A binder for this site on the Carrier domain-containing protein from Actinomycetes faced a mixed chemical problem. Exposed hydrophobic side chains lay among aspartates and glutamates on helices and adjoining loops, and covering the former risked stripping water from the latter. The starting design was an antibody Fv.

Target sequence: MTSSTRQSAEELLDLLTTEFGATEGSTAETPFDMMEFDSLVLVEVAVELSRRFGTEVPHEEVQEAGNVTGTVELLKSKGVAV

Starting design: VH: QVQLVQSGAEVKKPGSSVKVSCKASGGTLSRSAVSWVRQAPGQGLEWMGWIIPIAGTTNYAQKFQGRVIITADESSNTAYMELNSLKSEDTAVYYCAKRPHYTAKKLFKRGLPIYRIWGQGTMVTVSS VL: DIVLTQTPLSLPVSLGDQASISCRSSQSLVGSSGKILLHWYLQKPGQSPKLLIYKVSNRFSGVPDRFSGSGSGTDFTLKISRVEAEDLGVYFCSQTLRADPLTFGAGTKLELK

The two are predicted to dock like this:
Amino acid sequence: MTSSTRQSAEELLDLLTTEFGATEGSTAETPFDMMEFDSLVLVEVAVELSRRFGTEVPHEEVQEAGNVTGTVELLKSKGVAV
Amino acid sequence: QVQLVQSGAEVKKPGSSVKVSCKASGGTLSRSAVSWVRQAPGQGLEWMGWIIPIAGTTNYAQKFQGRVIITADESSNTAYMELNSLKSEDTAVYYCAKRPHYTAKKLFKRGLPIYRIWGQGTMVTVSS
Amino acid sequence: DIVLTQTPLSLPVSLGDQASISCRSSQSLVGSSGKILLHWYLQKPGQSPKLLIYKVSNRFSGVPDRFSGSGSGTDFTLKISRVEAEDLGVYFCSQTLRADPLTFGAGTKLELK
């Protein structure tokens, strides 16, 4: 994981912890369901990411990405400067 | 904690439309999905769709696609469900529901990630 | 869609009886880390549904310990060890593995004989 990717992952993890209720002690590699996220929380996260980055981020793709690190890679694949 | 208060009961004729409101207090609707769920007399719960109010993003159950419109007004902290082309089979109690609002920071514990905040329900009766 | 099938649809009991309600899912409800996203609600007459048990076996705050849940990835059971009058109503299972759509069982009415 590159230095830029690590910084982006830490920022996304902080968002999930402070605004979406990710379980304390979660890391960028923690699977979303271990953060206590179900499909509805992932829909909410995906909508927030779409708003923040100005690109469509479907919740199915966030779910498949599996964790914060995977989600940062997903955002990069959509051309987001993370 | 967020509380959801719905508009009052309605009696409608077949072919007309109904719009049920769901006003939140004790917090904002904002990023949290608001779902609409209905229950016909003596029957189970049927999910109709959800909206993410801050974005206006919706998802409708296939059965209601083309007949249901779910909206939200951030300034009034209210979500709405409109059902068109009403039939007698649409007679039901309509509920709005959401998961708890998260308050950030160390003073509050996170809520459960499941629906546990329900409006009181709105009876809609469709009869000639 | 994930279909949840409840049995029985009606369960007549006497107060003090043990009651057992089944919910079967058409698909596994196990998430990627092994958490199982099956929940139970109680709807008393004239009221909205109230959360009872979440993620198979976790009692929500204020729920008496006479309620217990168990199950596997597709087969789930809610048990009431000693039915009280306040327990009467309709019990629903629900799943949150998929939000498109969210689905519920048809309900089990717990009623006096």
């Amino acid at each position: 994981m590159t230095s830029s990717t690590r910084q982006s992952a830490e920022e996304l993890l902080d968002l999930l912890t402070t605004e979406f209720g990710a379980t304390e002690g979660s890391t960028a590699e923690t699977p979303f369901d271990m953060m206590e996220f179900d499909s509805l929380v992932l829909v909410e996260v995906a909508v927030e990411l779409s708003r923040r980055f100005g690109t469509e981020v479907p919740h199915e793709e966030v779910q498949e990405a599996g964790n914060v690190t995977g989600t940062v890679e997903l955002l990069k694949s959509k051309g987001v400067a993370v | 904690q967020v509380q959801l208060v719905q508009s009052g009961a309605e009696v409608k004729k077949p072919g007309s439309s109904v719009k049920v409101s769901c006003k939140a207090s004790g917090g904002t609707l904002s990023r949290s999905a608001v779902s609409w769920v209905r229950q016909a007399p003596g029957q189970g719960l049927e999910w109709m769709g959800w909206i993410i109010p801050i974005a206006g993003t919706t998802n409708y159950a296939q059965k209601f696609q083309g007949r249901v419109i779910i909206t939200a007004d951030e300034s009034s902290n209210t979500a709405y469900m409109e059902l068109n082309s009403l039939k007698s089979e649409d007679t039901a109690v309509y509920y709005c529901a959401k998961r708890p609002h998260y308050t950030a920071k160390k003073l509050f514990k996170r809520g459960l990630p499941i629906y546990r905040i329900w409006g009181q329900g709105t009876m809609v009766t469709v009869s000639s | 869609d994930i279909v949840l099938t409840q049995t029985p649809l009606s369960l007549p009991v006497s107060l003090g009886d043990q009651a057992s309600i089944s919910c079967r899912s058409s698909q596994s409800l196990v998430g990627s880390s092994g958490k199982i996203l099956l929940h139970w609600y109680l709807q008393k007459p004239g009221q909205s549904p109230k959360l009872l048990i979440y993620k198979v076996s976790n009692r929500f705050s204020g729920v008496p310990d006479r309620f217990s849940g168990s199950g596997s990835g597709t087969d789930f059971t809610l048990k009431i060890s000693r039915v009280e009058a306040e327990d009467l109503g309709v019990y629903f299972c629900s799943q949150t593995l998929r939000a498109d759509p969210l689905t519920f069982g048809a309900g089990t009415k717990l009623e006096l004989k």

Nothing was assayed, and every structure and effect on binding described here was predicted by a model. Residues were numbered sequentially along each chain, not by an antibody convention. The starting design served as the current lead until a variant improved on it.

## Trial 1

Heavy-chain R31->Q and R99->T were combined with light-chain G31->E and T96->V. R31 had formed salt bridges with target E19 and E48, and R99 with target E44. G31 had grazed target D33, while T96 had hydrogen-bonded to target D38 and S39. The prediction was a far worse binder. No reliable pose emerged, but removing two positive charges and adding a negative one probably suited this acidic surface poorly.

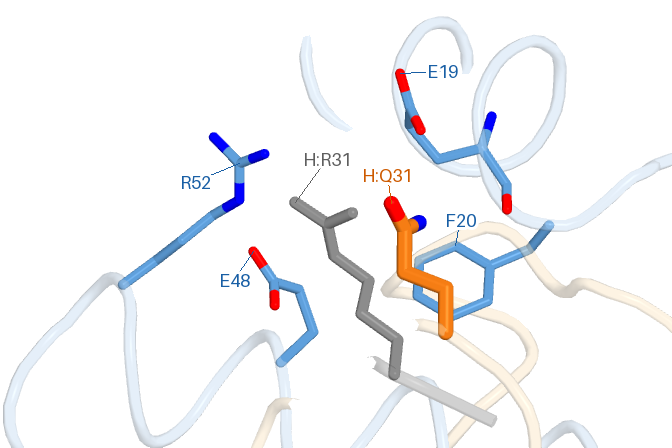
Heavy-chain R31->Q is overlaid on the earlier pose near target E19, F20 and E48, with the old side chain gray, the new one orange and target residues blue. The close-ups each come from a single predicted structure, whose polar contacts are dashed; only those that persist from model to model count as bonds in the text.

## Trial 2

Light-chain G31->A, T96->S and A99->S changed the positions facing target D33, D38 and S39, respectively. With these mutations, predicted binding stayed about where it was. S96 lost the threonine's hydrogen bonds, whereas S99 added one to target S39 and contacted target L40, so gains and losses may have cancelled.

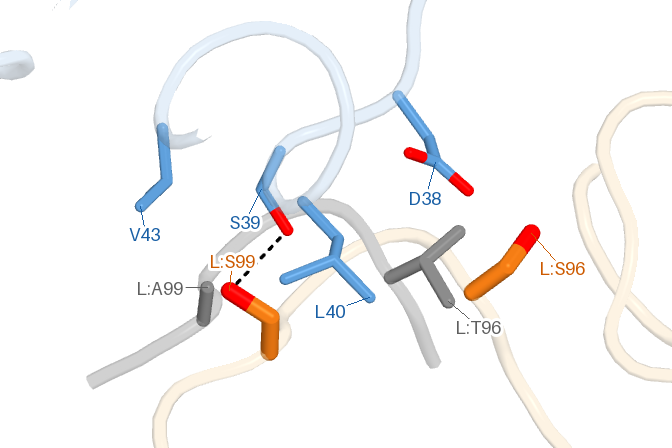
Light-chain A99->S and T96->S are shown with target D38, S39, L40 and V43.

## Trial 3

Light-chain G31->K and S32->H replaced two neighbors of target D33, to which S32 had hydrogen-bonded. In the model, this form performed on a par with the current lead. K31 reached the backbone of target F37, perhaps compensating for H32, which rested against target D33 without hydrogen bonding.

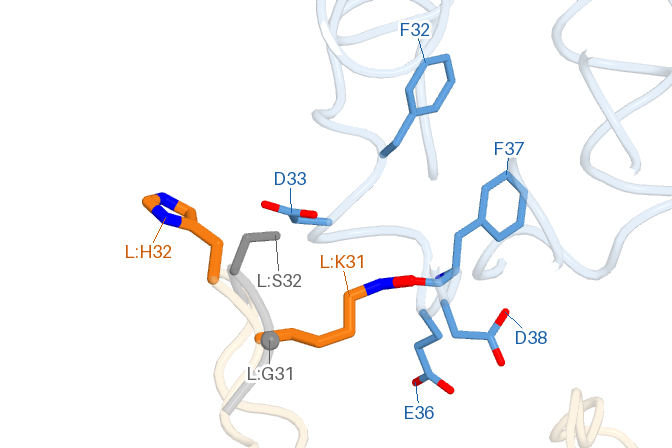
Light-chain G31->K and S32->H appear near target D33 and F37, with the old binder overlaid on the new pose.

## Trial 4

Light-chain A99->G removed a methyl group from a residue lying against target S39. Computed binding was flat relative to the current lead. The backbone hydrogen bond to target S39 survived, suggesting that the methyl group contributed little.

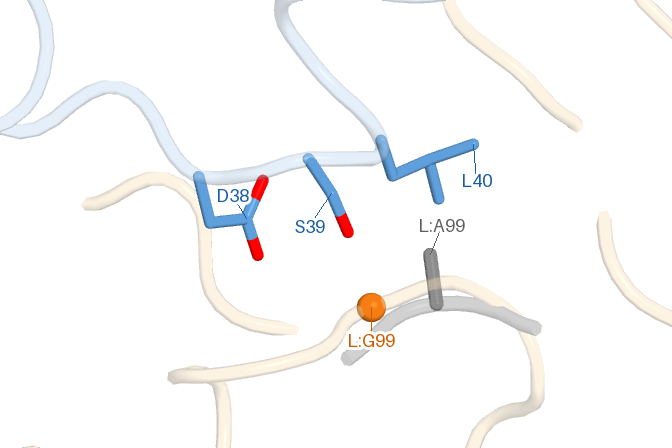
Light-chain A99->G appears near target D38, S39 and L40 in the new pose.

## Trial 5

Heavy-chain R99->S and R110->I removed two arginines. R99 had contacted target V41 and E44, while R110 had touched target G21 and hydrogen-bonded to the backbone of target A22. The variant was expected to bind far more loosely than the current lead and could not be placed with confidence. Lost charge complementarity was a plausible cause.

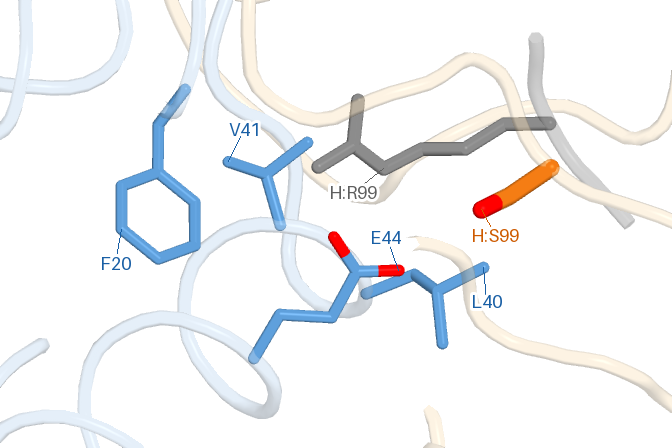
Heavy-chain R99->S is overlaid on the earlier pose near target L40, V41 and E44.

## Trial 6

Heavy-chain R99->D reversed the charge paired with target E44, and light-chain A99->L enlarged the residue against target S39. The pair gave a far worse predicted binder, with no dependable pose. Repulsion between carboxylates, crowding by leucine, or both could have been responsible.

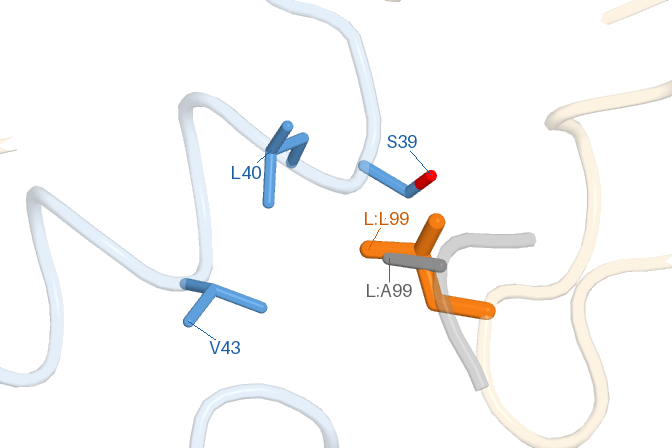
Light-chain A99->L is shown with target S39, L40 and V43.

## Trial 7

Heavy-chain A33->Y accompanied light-chain G31->Q, S33->T and L37->D. A33 had contacted target L40 and E44, G31 and S33 had faced target D33, and L37 had brushed target D38. When these mutations were made, predicted binding went down. The pose was uncertain, but tyrosine may have been too large, and the new aspartate may have repelled target D38.

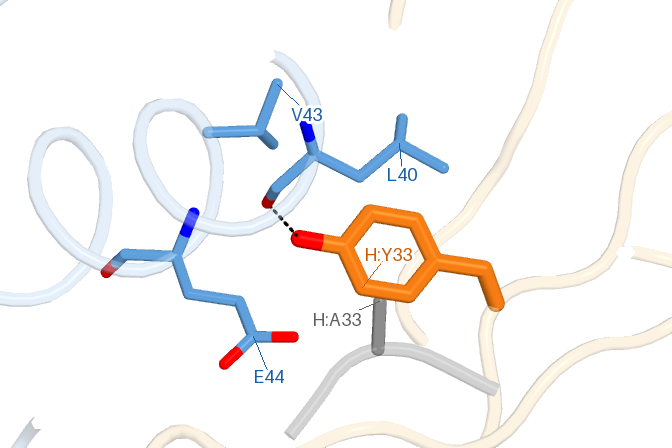
Heavy-chain A33->Y is shown with target L40, V43 and E44.

## Trial 8

Heavy-chain R110->N was joined by light-chain S33->D and A99->S. R110 had contacted target G21 and A22, S33 had hydrogen-bonded to target D33, and A99 had met target S39. This form was modelled as performing worse than the current lead, and its geometry remained unresolved. Since A99->S had been tolerated in trial 2, an acid facing target D33 was a likelier liability.

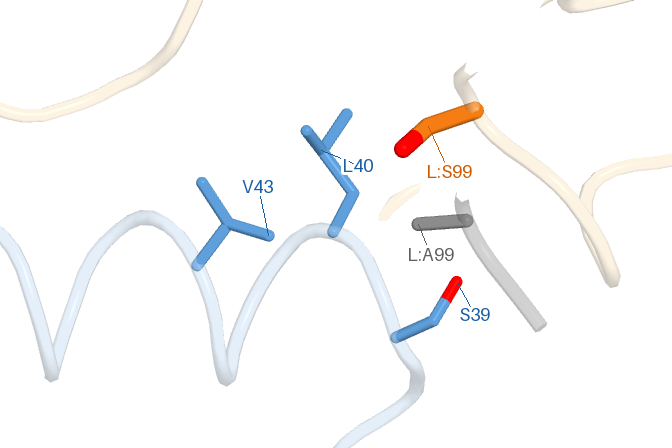
Light-chain A99->S is shown with target S39, L40 and V43.

## Trial 9

Heavy-chain R99->Y and R110->L put bulky, neutral residues in place of the partners of target E44 and A22. Predicted binding was sharply down against the current lead. No trustworthy pose was obtained, although the result suggested that bulk could not substitute for charge.

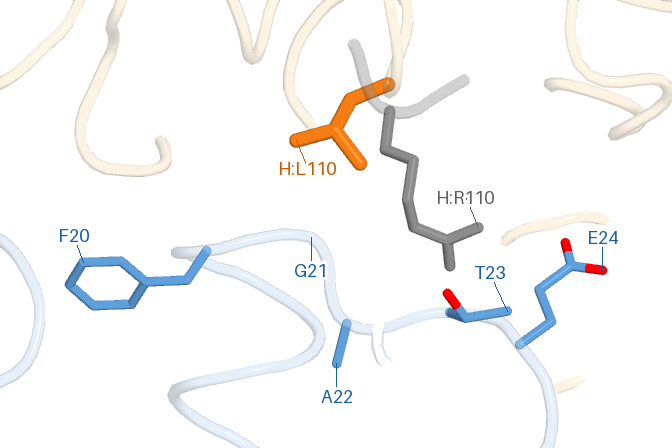
Heavy-chain R110->L is shown with target F20 through E24.

## Trial 10

Heavy-chain R31->D, A33->I and R110->I were combined with light-chain K55->E. R31 had paired with target E19 and E48, and K55 with target E36, while A33 and R110 had touched target L40 and G21, respectively. The model indicated far looser binding than for the current lead, without a settled pose. Two charge reversals opposite carboxylates probably turned attraction into repulsion.

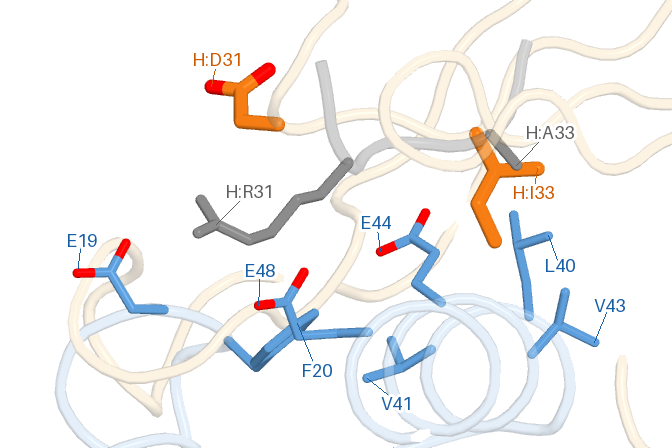
Heavy-chain R31->D and A33->I are overlaid on the earlier pose near target E19, L40, E44 and E48.

## Trial 11

Heavy-chain R99->M, A104->G and R110->N came with light-chain R98->K. R99 and R110 had engaged target E44 and A22, whereas A104 had only skimmed target T18, and R98 target S39 and Q63. The computed result was a far worse binder whose placement was unreliable. Every variant lacking heavy-chain R99 had now fared very poorly, which implicated that arginine without isolating it.

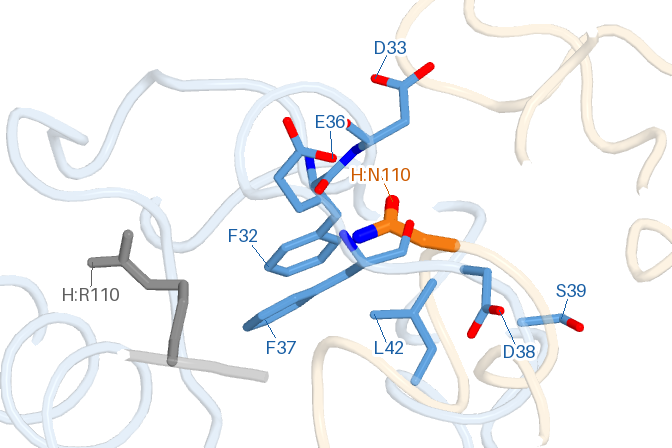
Heavy-chain R110->N is overlaid on the earlier pose, with target D33, E36, F37 and D38 among the residues drawn.

## Trial 12

Heavy-chain R110->N alone replaced the residue contacting target G21 and A22. With this mutation, predicted binding stayed put. N110 made no persistent contact, so the arginine appeared dispensable. By inference, the losses in trials 8 and 11 owed more to the accompanying mutations.

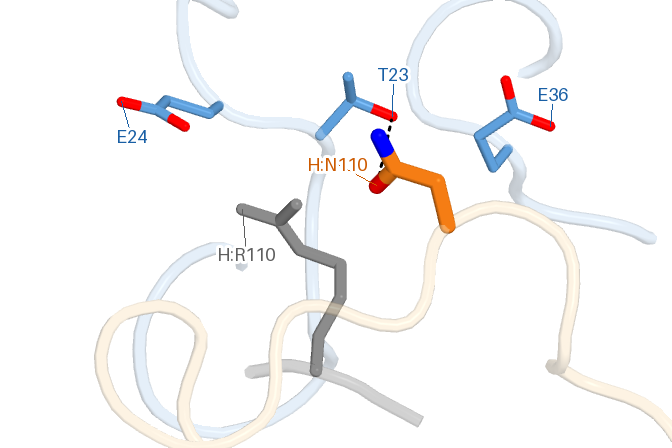
Heavy-chain R110->N appears with target T23, E24 and E36, with the old binder overlaid on the new pose.

## Trial 13

Light-chain L37->I shifted the branch point of a side chain in marginal contact with target D38. This form was predicted to perform better than the current lead and replaced it. I37 touched target D38 just as lightly, so the contacts did not explain the gain.

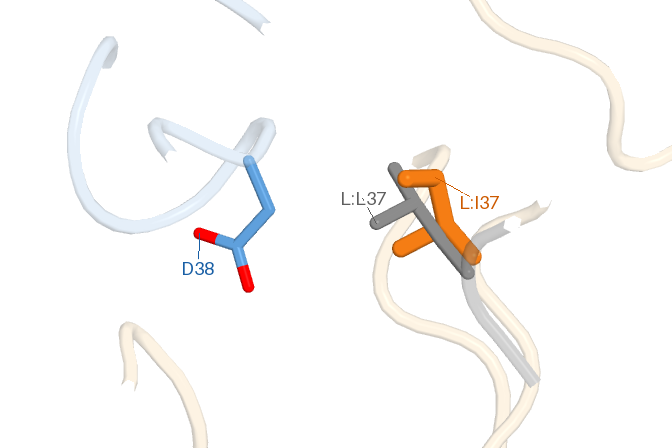
Light-chain L37->I is shown with target D38.

## Trial 14

Heavy-chain S32->K and Y102->E altered residues that had only brushed the target in the current lead, S32 at E44 and Y102 along T18 to G21. Predicted binding was up, and both mutations were carried forward. K32 hydrogen-bonded to the backbone of target E19 and lay against target E44, while E102 had no lasting contact. Heavy-chain R116 also gained a salt bridge with target D38. A lysine among glutamates was a plausible benefit, although neither mutation was tested alone.

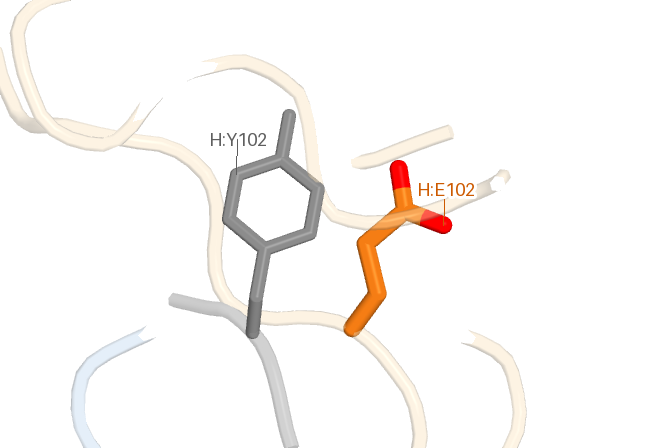
Heavy-chain Y102->E is shown in the new pose, with no target residue near enough to draw.

## Trial 15

Heavy-chain A55->D and P113->I were made with light-chain A99->V. A55 had grazed target V47 and R51, P113 had rested on target G21, E36 and F37, and A99 on target S39 and L40. Binding was expected to be far looser than for the current lead. D55 met target V47, I113 contacted target E36 and V41, and V99 lost the backbone hydrogen bond to target S39. The salt bridge from heavy-chain R116 to target D38 also disappeared. These losses, and a carboxylate against a hydrophobic side chain, may all have contributed.

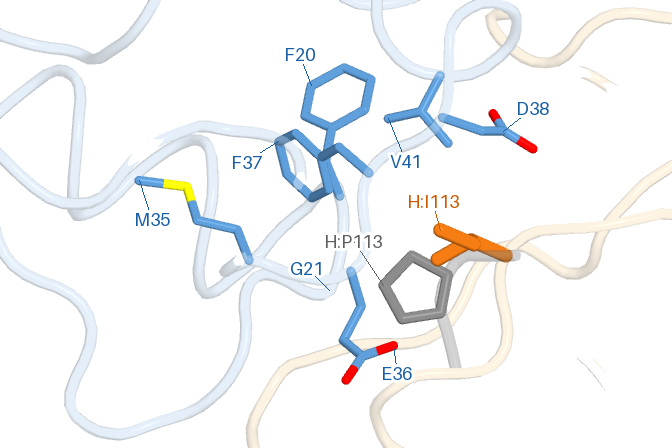
Heavy-chain P113->I is shown with target G21, E36, F37 and V41.

## Trial 16

This trial combined heavy-chain R31->H, A33->T, S35->G and I52->L. R31 had paired with target E19 and E48, A33 had sat against target L40 and E44, S35 had skimmed target L40, and I52 had covered target V43, E44 and V47. The prediction was a far worse binder. L52 kept the same partners, but H31 only grazed target E44, G35 lost contact, and T33 retained just its backbone hydrogen bond. Poorer packing, together with uncompensated loss of contact with target E48, was a likely explanation.

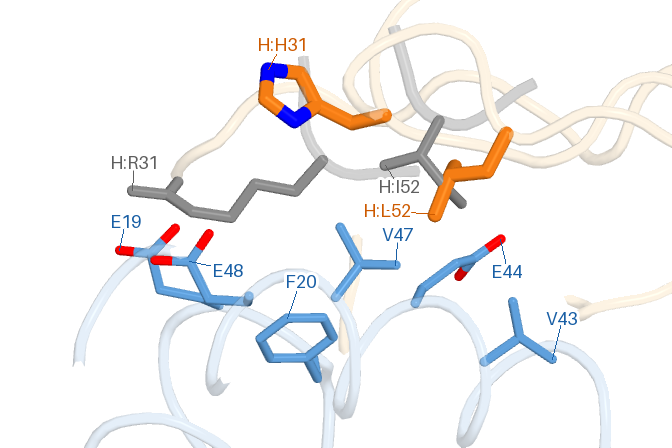
Heavy-chain I52->L and R31->H are shown with target E19, V43, E44, V47 and E48.

## Trial 17

Heavy-chain R31->S and P113->R accompanied light-chain I37->Y. R31 had bridged to target E19 and E48, P113 had contacted target G21, E36 and F37, and I37 had lightly touched target D33. With these mutations, predicted binding went up, and the variant became the current lead.

The pose shifted. S31 hydrogen-bonded to target E48, Y37 to target E36, and R113 to the backbone of that same E36. Both R113 and heavy-chain R99 formed salt bridges with target D38. Closer engagement of this acidic loop probably outweighed the salt bridges lost with R31.

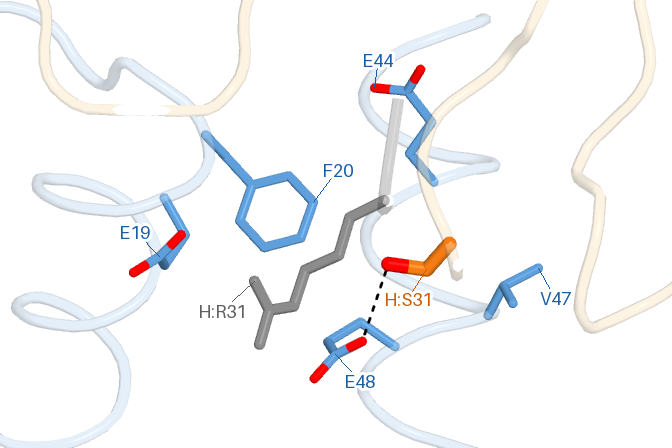
Heavy-chain R31->S is shown with target E19, F20, E44, V47 and E48.

## Trial 18

Heavy-chain L107->F and L112->G were combined with light-chain T96->N and A99->G. L107 had lacked a stable contact, and L112 had rested on target G21. T96 had brushed target D38, and A99 target D38 to L40. This form was computed to outperform the current lead, and all four mutations were kept. Neither F107 nor G112 held a contact, and the light-chain contacts remained slight. Heavy-chain I52 regained target E44 while heavy-chain W50 lost target V43, which left the gain without a clear explanation.

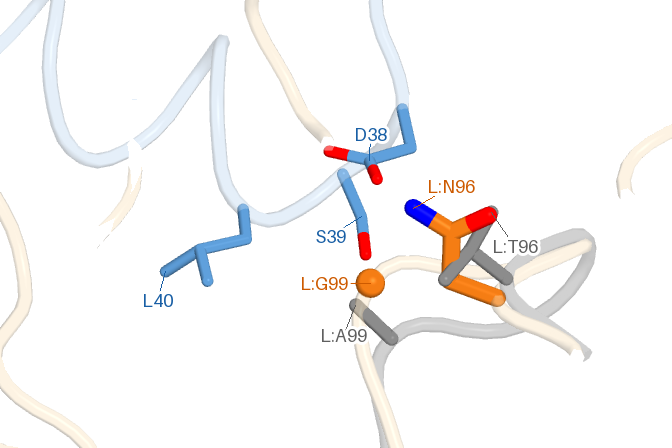
Light-chain A99->G and T96->N are shown with target D38, S39 and L40.

## Final design and target preferences

The trial 18 variant was the best overall, with a confidently modelled interface and far better predicted binding than the starting design. It carried heavy-chain R31->S, S32->K, Y102->E, L107->F, L112->G and P113->R, and light-chain L37->Y, T96->N and A99->G.

Final design: VH: QVQLVQSGAEVKKPGSSVKVSCKASGGTLSSKAVSWVRQAPGQGLEWMGWIIPIAGTTNYAQKFQGRVIITADESSNTAYMELNSLKSEDTAVYYCAKRPHETAKKFFKRGGRIYRIWGQGTMVTVSS VL: DIVLTQTPLSLPVSLGDQASISCRSSQSLVGSSGKIYLHWYLQKPGQSPKLLIYKVSNRFSGVPDRFSGSGSGTDFTLKISRVEAEDLGVYFCSQNLRGDPLTFGAGTKLELK

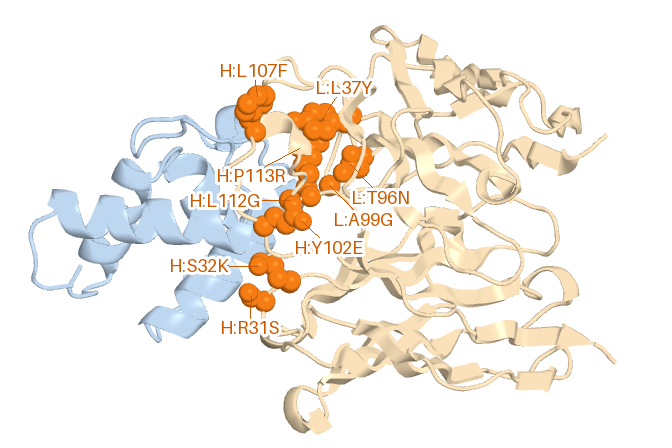
The whole final complex is shown with the target pale blue, the binder pale orange and side chains that differ from the start as orange spheres.

The predictions favored positive charges and hydrogen-bond donors around the target's acidic loop. Heavy-chain R99 and R113 paired with target D38, while light-chain K35, K55 and Y37 engaged target E36. Placement seemed to matter more than charge alone, since heavy-chain R110 was replaceable and a serine at heavy-chain position 31 could serve target E48, alongside heavy-chain K32 at target E19 and E44.

On the helix bearing target L40, V43 and V47, the favored surface was hydrophobic, supplied by heavy-chain A33, W50, I52, I54 and A55. Small residues were preferred at heavy-chain position 33 and light-chain position 99. The predictions argued against enlarging these with branched or aromatic side chains, replacing heavy-chain R99, or placing acids at heavy-chain positions 31 and 55 or light-chain positions 33, 37 and 55. Because most mutations were made in groups, these position-by-position preferences remained inferences.